The starting design is an antibody Fv against translation initiation factor IF-1 from a Verrucomicrobiota bacterium. All structures and binding effects described here come from computation rather than experiment.

Target: MSREDAIKVEGLIVEVLKANLFRVELANRHRLVAHVAAKARSTQLRFSPGDKVTVEMSPYDLSKGRITAEKSF

Starting design: VH: EVQLVQSGAEVKKPGESLRISCKGSGYDFGWHRIEWVRQMPGKGLEWMGDIRALFSYINYSPSFQGHVTISADKSISTAYLQWSSLKASDTAMYYCARGGGDIGSPFDYWGQGTLVTVSS VL: DIVMTQTPLSLPVTPGEPASISCKSSQSLLDEDMDIDDLTWYLQKPGQSPQLLIYWASYLASGVPDRFSGSGSGTDFTLKISRVEAEDVGVYYCQNGLSRLPTFGQGTKLEIK

Predicted complex (target, then binder):
Amino acid sequence: MSREDAIKVEGLIVEVLKANLFRVELANRHRLVAHVAAKARSTQLRFSPGDKVTVEMSPYDLSKGRITAEKSF
Amino acid sequence: EVQLVQSGAEVKKPGESLRISCKGSGYDFGWHRIEWVRQMPGKGLEWMGDIRALFSYINYSPSFQGHVTISADKSISTAYLQWSSLKASDTAMYYCARGGGDIGSPFDYWGQGTLVTVSS
Amino acid sequence: DIVMTQTPLSLPVTPGEPASISCKSSQSLLDEDMDIDDLTWYLQKPGQSPQLLIYWASYLASGVPDRFSGSGSGTDFTLKISRVEAEDVGVYYCQNGLSRLPTFGQGTKLEIK
Repeated sequence: MSREDAIKVEGLIVEVLKANLFRVELANRHRLVAHVAAKARSTQLRFSPGDKVTVEMSPYDLSKGRITAEKSF
Repeated sequence: EVQLVQSGAEVKKPGESLRISCKGSGYDFGWHRIEWVRQMPGKGLEWMGDIRALFSYINYSPSFQGHVTISADKSISTAYLQWSSLKASDTAMYYCARGGGDIGSPFDYWGQGTLVTVSS
Repeated sequence: DIVMTQTPLSLPVTPGEPASISCKSSQSLLDEDMDIDDLTWYLQKPGQSPQLLIYWASYLASGVPDRFSGSGSGTDFTLKISRVEAEDVGVYYCQNGLSRLPTFGQGTKLEIK
């Protein structure tokens, strides 16, 4: 996926599916499955339901995303 | 609840055009893919292509590229599958399904199917 | 494209006995980012649309009885039914979910003998 095509949105973690894999809900109630990016995993940030996160998505597949290192408030 | 409702069965002759439809409800239509699947009589499932209506991205199976047209009208939450000139070999059941739901790539909801019969 | 190969193509079973269906992909279905195998199983009962049965190789879809299980990784996957019931009759399909070309296996017809 080209970085120029990536969509960055904020979302809310609503479920832990496995280590580093989460269900995220966007403001429009769209839900997607997001993995924690390799860089974000190296920061040892932990995510739980209720956390706000920034998710990168491909416009070609809006059901999957990548959580970056940022937490949003 | 998520539902996909397809247009009714069609009986056509070779050379005629046809457009069948798939209307989605109970979710944000443009944010999910509509997948088209062919099942020829007595045969298995064949993926034909999909549309990601939010950005109008269309992806075709190589076997169907140039043979069908996939489109959508987001304003009425409807996807279409279209032939410009039907052949007898197009006789099949055609399903639409939702892809890219809550669990990613699986086709989580399916329409009831549209039977297309093409005979001389 | 990824070729999905199912065996057997026909599976007659006695009610109450186990059943096992193999699906092999021509390439690994491991999604390294998500750390899941993107292999889906569907059941098409006679006269019905296909329905989702198992996703990510081993996760049961909502409402699916626990006599169904999925296993495998990489290129080799198995669907098992611990005790076949009459309602399990139909055609089982595996599907690659990893590529932009979500190809199906040929199908396995499960019948009561």

Residues are numbered sequentially along each chain. Heavy W31, F55 and Y57 cover a largely nonpolar patch that includes target I7, L26, P59 and L62, while heavy D102 meets target R23. Light M34 and W56 rest on target L21 and V33, and light D31 and D35 pair with target lysines.

What does heavy R33K do to the starting design, where this CDR-H1 arginine forms a salt bridge with target D61?

Result: Predicted binding is essentially unchanged, and the substitution is not kept. The lysine only grazes target Y60, and heavy R52 loses its hydrogen bond to that residue's backbone. Neither this bond nor the salt bridge seems essential.

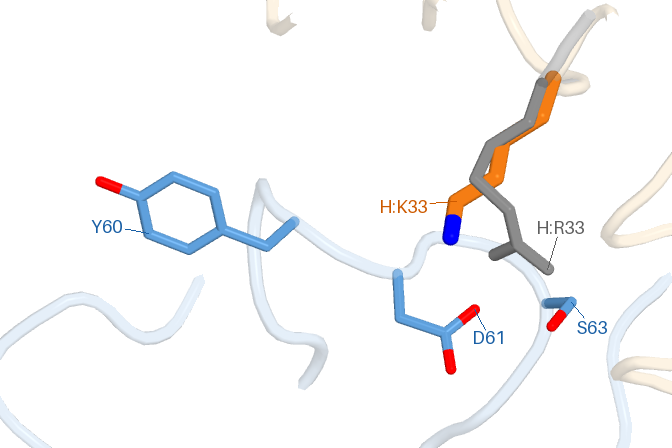
Heavy R33K near target Y60, D61 and S63, with the old side chain gray, the new one orange and target residues blue. In every panel, a dashed line is a polar contact in that particular model; the text goes by what most predictions agree on, which may be fewer bonds.

How does light D35W fare? This CDR-L1 aspartate holds target K18 through a salt bridge and a hydrogen bond from its own backbone.

Result: A large predicted loss, with no reliable placement of the antibody. Tryptophan cannot pair with the lysine's charge, and its bulk may also crowd the loop.

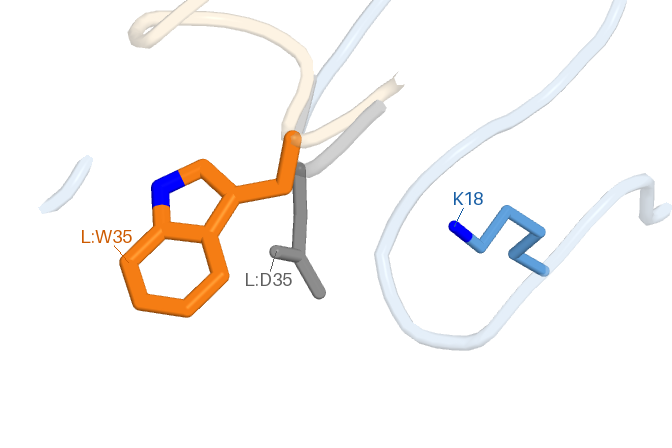
Light D35W beside target K18.

What happens with heavy P106A, at a CDR-H3 position that has no lasting contact with the target?

Result: A predicted gain makes this variant the current lead. Alanine makes no steady contact either, but heavy D102 adds a salt bridge to target R23 and packing against target R23 and L32. Meanwhile, heavy R33 loses its salt bridge, heavy R52 its bond to target Y60, and light D33 its contact with target H35. Removing the rigid proline may let CDR-H3 settle more favorably.

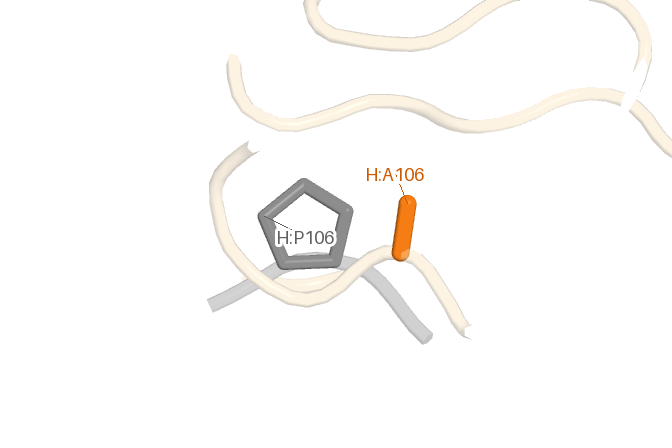
Heavy P106A, with no target residue close enough to draw.

What comes of heavy D102N? In the current lead, this CDR-H3 aspartate lies against target R23, R31 and L32, holding R23 by a salt bridge and a backbone hydrogen bond.

Result: The predicted loss is large, and no dependable pose emerges. Asparagine is nearly the same size but neutral, which suggests that the negative charge matters.

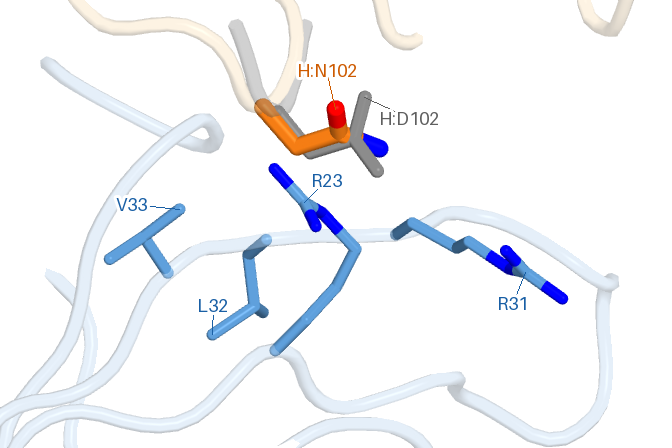
Heavy D102N with target R23, R31, L32 and V33.

And heavy G100V, where the CDR-H3 glycine just brushes target H30 and S63?

Result: This brings a predicted loss. Valine only skims target S63, and a salt bridge that heavy R52 makes with target D61 in the current lead disappears. A branched side chain may restrict a backbone shape that glycine allows.

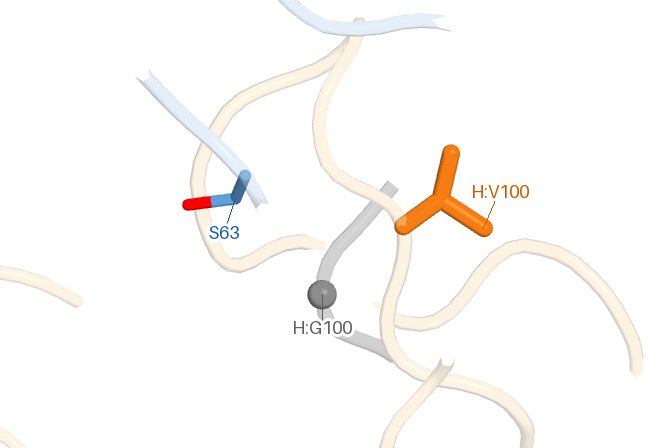
Heavy G100V near target S63.

What about heavy D102T, which puts threonine in place of the aspartate paired with target R23?

Result: The variant shows a predicted loss, and its position on the target is uncertain. A hydroxyl can form hydrogen bonds but probably cannot stand in for a carboxylate beside arginine.

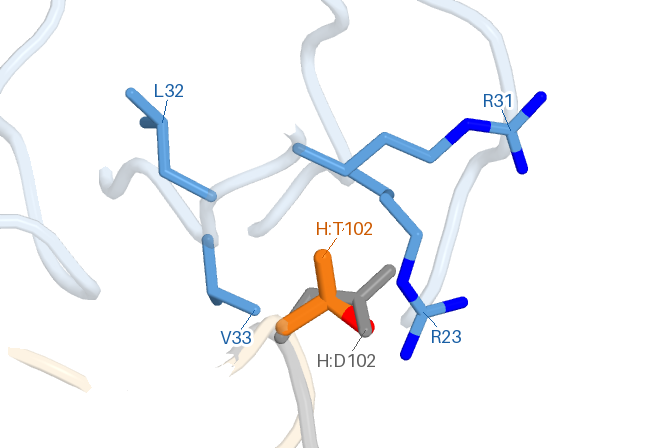
Heavy D102T with target R23, R31, L32 and V33.

How does light D31Y compare, given that this CDR-L1 aspartate forms a salt bridge with target K64?

Result: It comes out as a predicted loss. Tyrosine lies against target K64, but that packing apparently does not repay the missing charge pair.

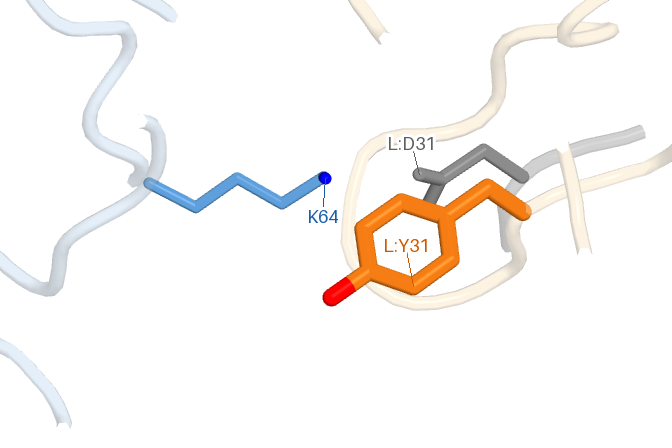
Light D31Y beside target K64.

What follows from light M34L, in CDR-L1, where methionine nestles against target L21, V33 and K64?

Result: With a predicted gain, this variant becomes the current lead, carrying heavy P106A along. Leucine packs against target L21 and K64, and its backbone hydrogen-bonds to target K18. Light D33 gains a salt bridge with target K64, and heavy D28 comes against target N28. The less flexible leucine may steady the loop while keeping the site hydrophobic.

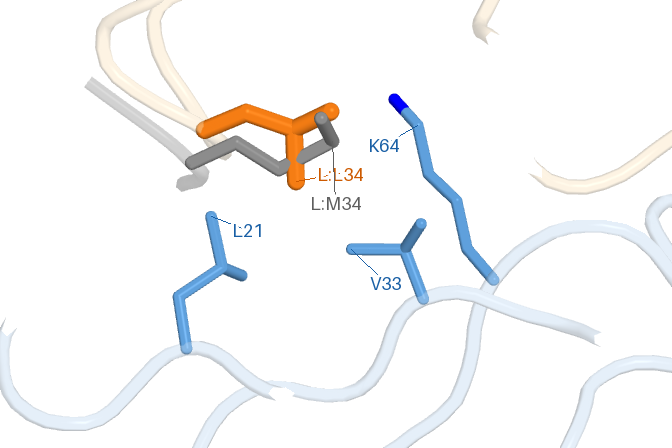
Light M34L with target L21, V33 and K64.

What is the effect of light Y59M, at a CDR-L2 tyrosine with no persistent target contact?

Result: The prediction is level with the current lead, which stays. Methionine finds no steady partner either, so this side chain probably contributes little to the interface.

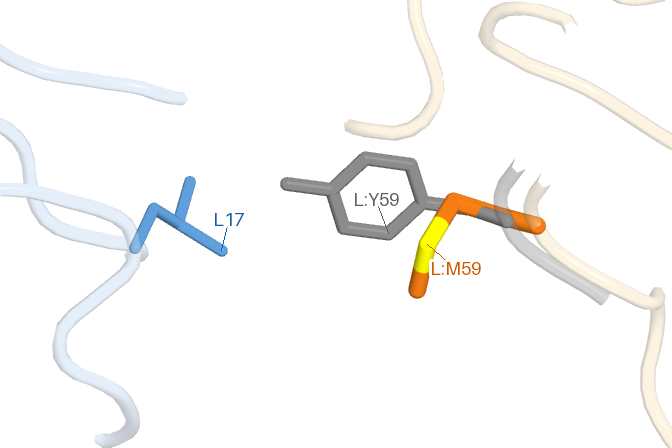
Light Y59M near target L17.

How does heavy W31V turn out? The CDR-H1 tryptophan presses against target L26, H30, M57 and L62.

Result: A large predicted loss follows, and the complex cannot be modelled with confidence. Valine is also hydrophobic, but is probably too small to span the patch that the broad ring covers.

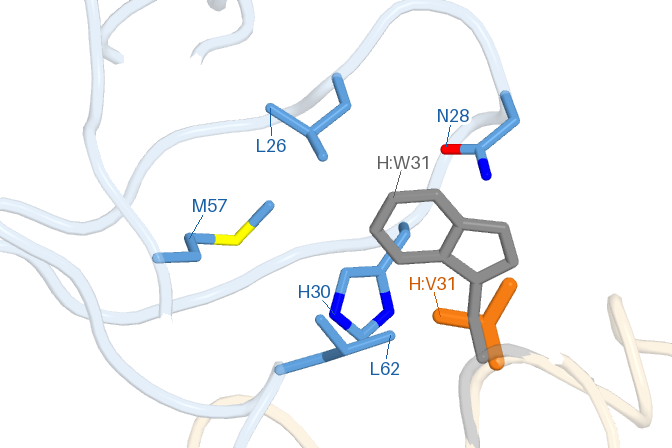
Heavy W31V with target L26, N28, H30, M57 and L62.

What does heavy G101H do, at a CDR-H3 glycine in faint contact with target R31 and S63?

Result: This variant suffers a large predicted loss and has no trustworthy pose. There may be no room for a ring here, or the loop may need glycine's flexibility to position neighboring heavy D102.

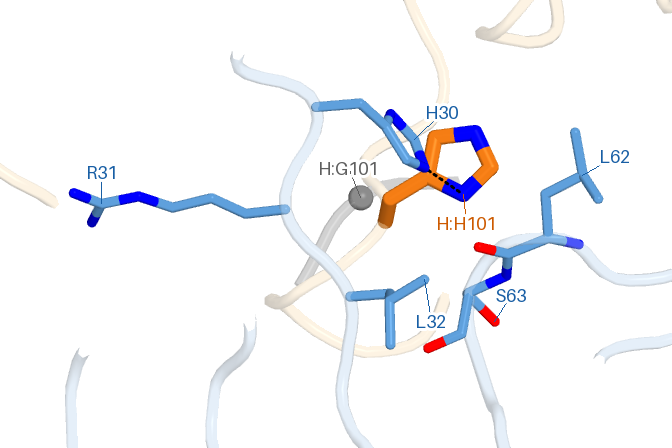
Heavy G101H with target H30, R31, L32, L62 and S63.

And heavy D102W, which exchanges the aspartate against target R23, R31 and L32 for a large aromatic ring?

Result: The outcome is a large predicted loss, without a settled binding position. Tryptophan can stack on arginine in principle, but here it removes the charge and may be too bulky as well.

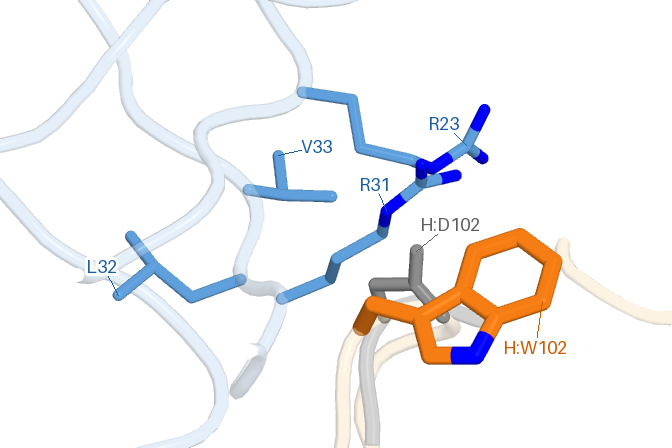
Heavy D102W with target R23, R31, L32 and V33.

What happens with heavy R52Q, where the CDR-H2 arginine rests against target L62 in the current lead?

Result: It yields a predicted gain and joins heavy P106A and light M34L in the current lead. Glutamine keeps the contact with target L62 and adds a hydrogen bond to the backbone of target P59. Its amide seems to have a suitable reach for that carbonyl.

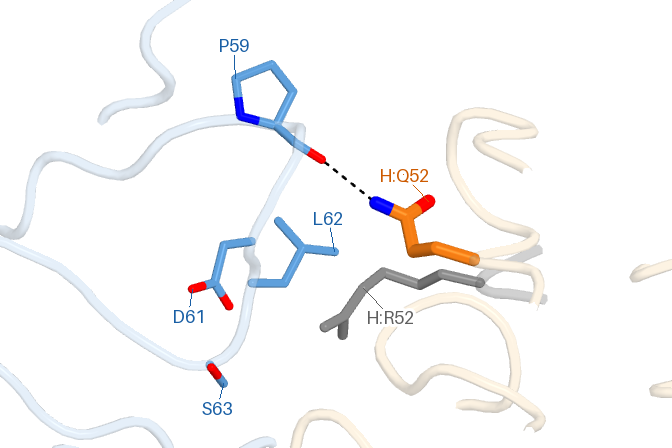
Heavy R52Q with target P59, D61, L62 and S63.

How does heavy Q52D fare, replacing the glutamine that touches target L62 and bonds to the backbone of target P59?

Result: There is a predicted loss, so glutamine stays. Aspartate hardly reaches either residue, and light L34 loses its packing against target K64. The likely trouble is a shorter side chain that cannot donate a hydrogen bond to the carbonyl.

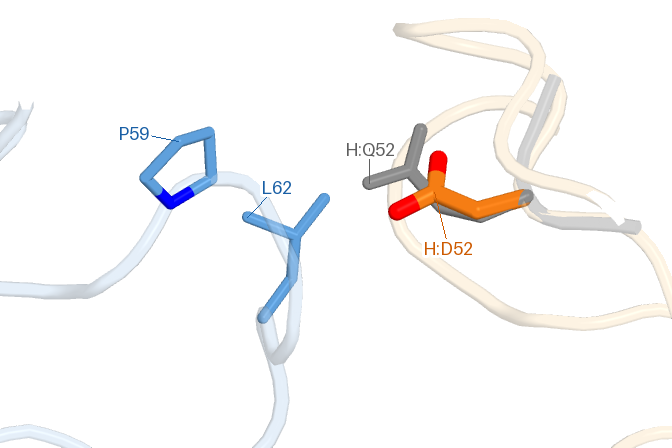
Heavy Q52D with target P59 and L62.

What about heavy Y57V, in CDR-H2, where tyrosine lies on target P59 and Y60?

Result: Predicted binding holds about steady, and the current lead keeps its tyrosine. Valine retains the contact with target Y60 but not P59, suggesting that the full ring is dispensable.

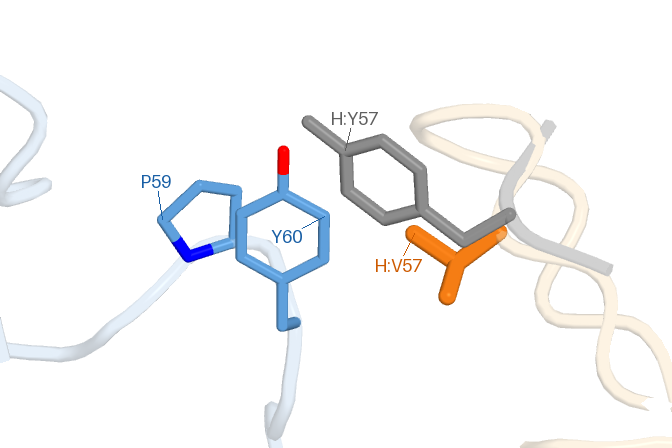
Heavy Y57V with target P59 and Y60.

What comes of heavy D102Q, which puts a longer amide in place of the aspartate salt-bridged to target R23?

Result: The substitution gives a predicted loss. Glutamine hydrogen-bonds to target R23 and still packs against target R23, R31 and L32, while light D33 and L34 gain contact with target H35. However, the salt bridge and backbone hydrogen bond are gone. Every replacement tried here removes the charge, making that the likeliest shared cause, though it does not explain why their losses differ in size.

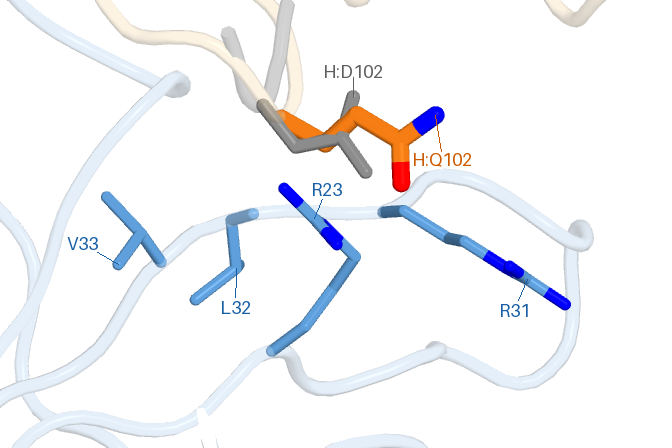
Heavy D102Q with target R23, R31, L32 and V33.

The best design overall combines heavy P106A, light M34L and heavy R52Q. It shows a large predicted gain over the start, with a confidently modelled interface.

Final design: VH: EVQLVQSGAEVKKPGESLRISCKGSGYDFGWHRIEWVRQMPGKGLEWMGDIQALFSYINYSPSFQGHVTISADKSISTAYLQWSSLKASDTAMYYCARGGGDIGSAFDYWGQGTLVTVSS VL: DIVMTQTPLSLPVTPGEPASISCKSSQSLLDEDLDIDDLTWYLQKPGQSPQLLIYWASYLASGVPDRFSGSGSGTDFTLKISRVEAEDVGVYYCQNGLSRLPTFGQGTKLEIK

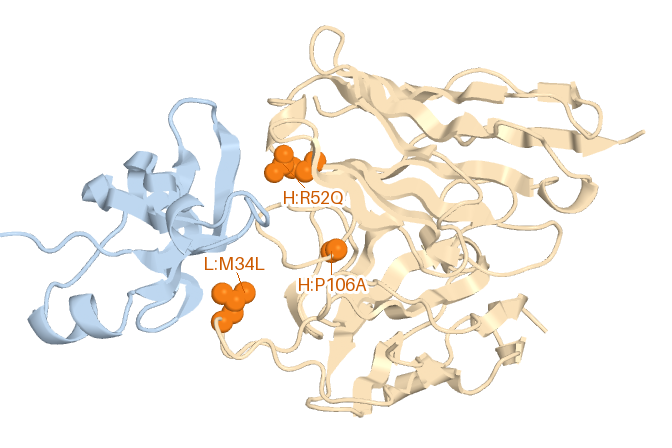
The whole final complex, with the target pale blue, the binder pale orange and side chains that differ from the start as orange spheres.

So what does this target want from a binder? The predictions favor acidic side chains facing its basic ones: heavy D102 at target R23, light D35 at target K18 and light D31 at target K64. They also favor a broad aromatic at heavy 31 over target L26, H30, M57 and L62, leucine at light 34 against target L21, V33 and K64, and glutamine at heavy 52 to reach the backbone of target P59.

In CDR-H3, they favor glycine at heavy 100 and 101, and alanine over proline at heavy 106. Heavy 33, heavy 57 and light 59 each tolerate the substitution tried, while heavy F55 and light W56 pack against the target but remain untested. The changes to avoid, by these predictions, are neutralizing the three tested aspartates, shrinking heavy W31, adding bulk at those glycines and placing a short acid at heavy 52.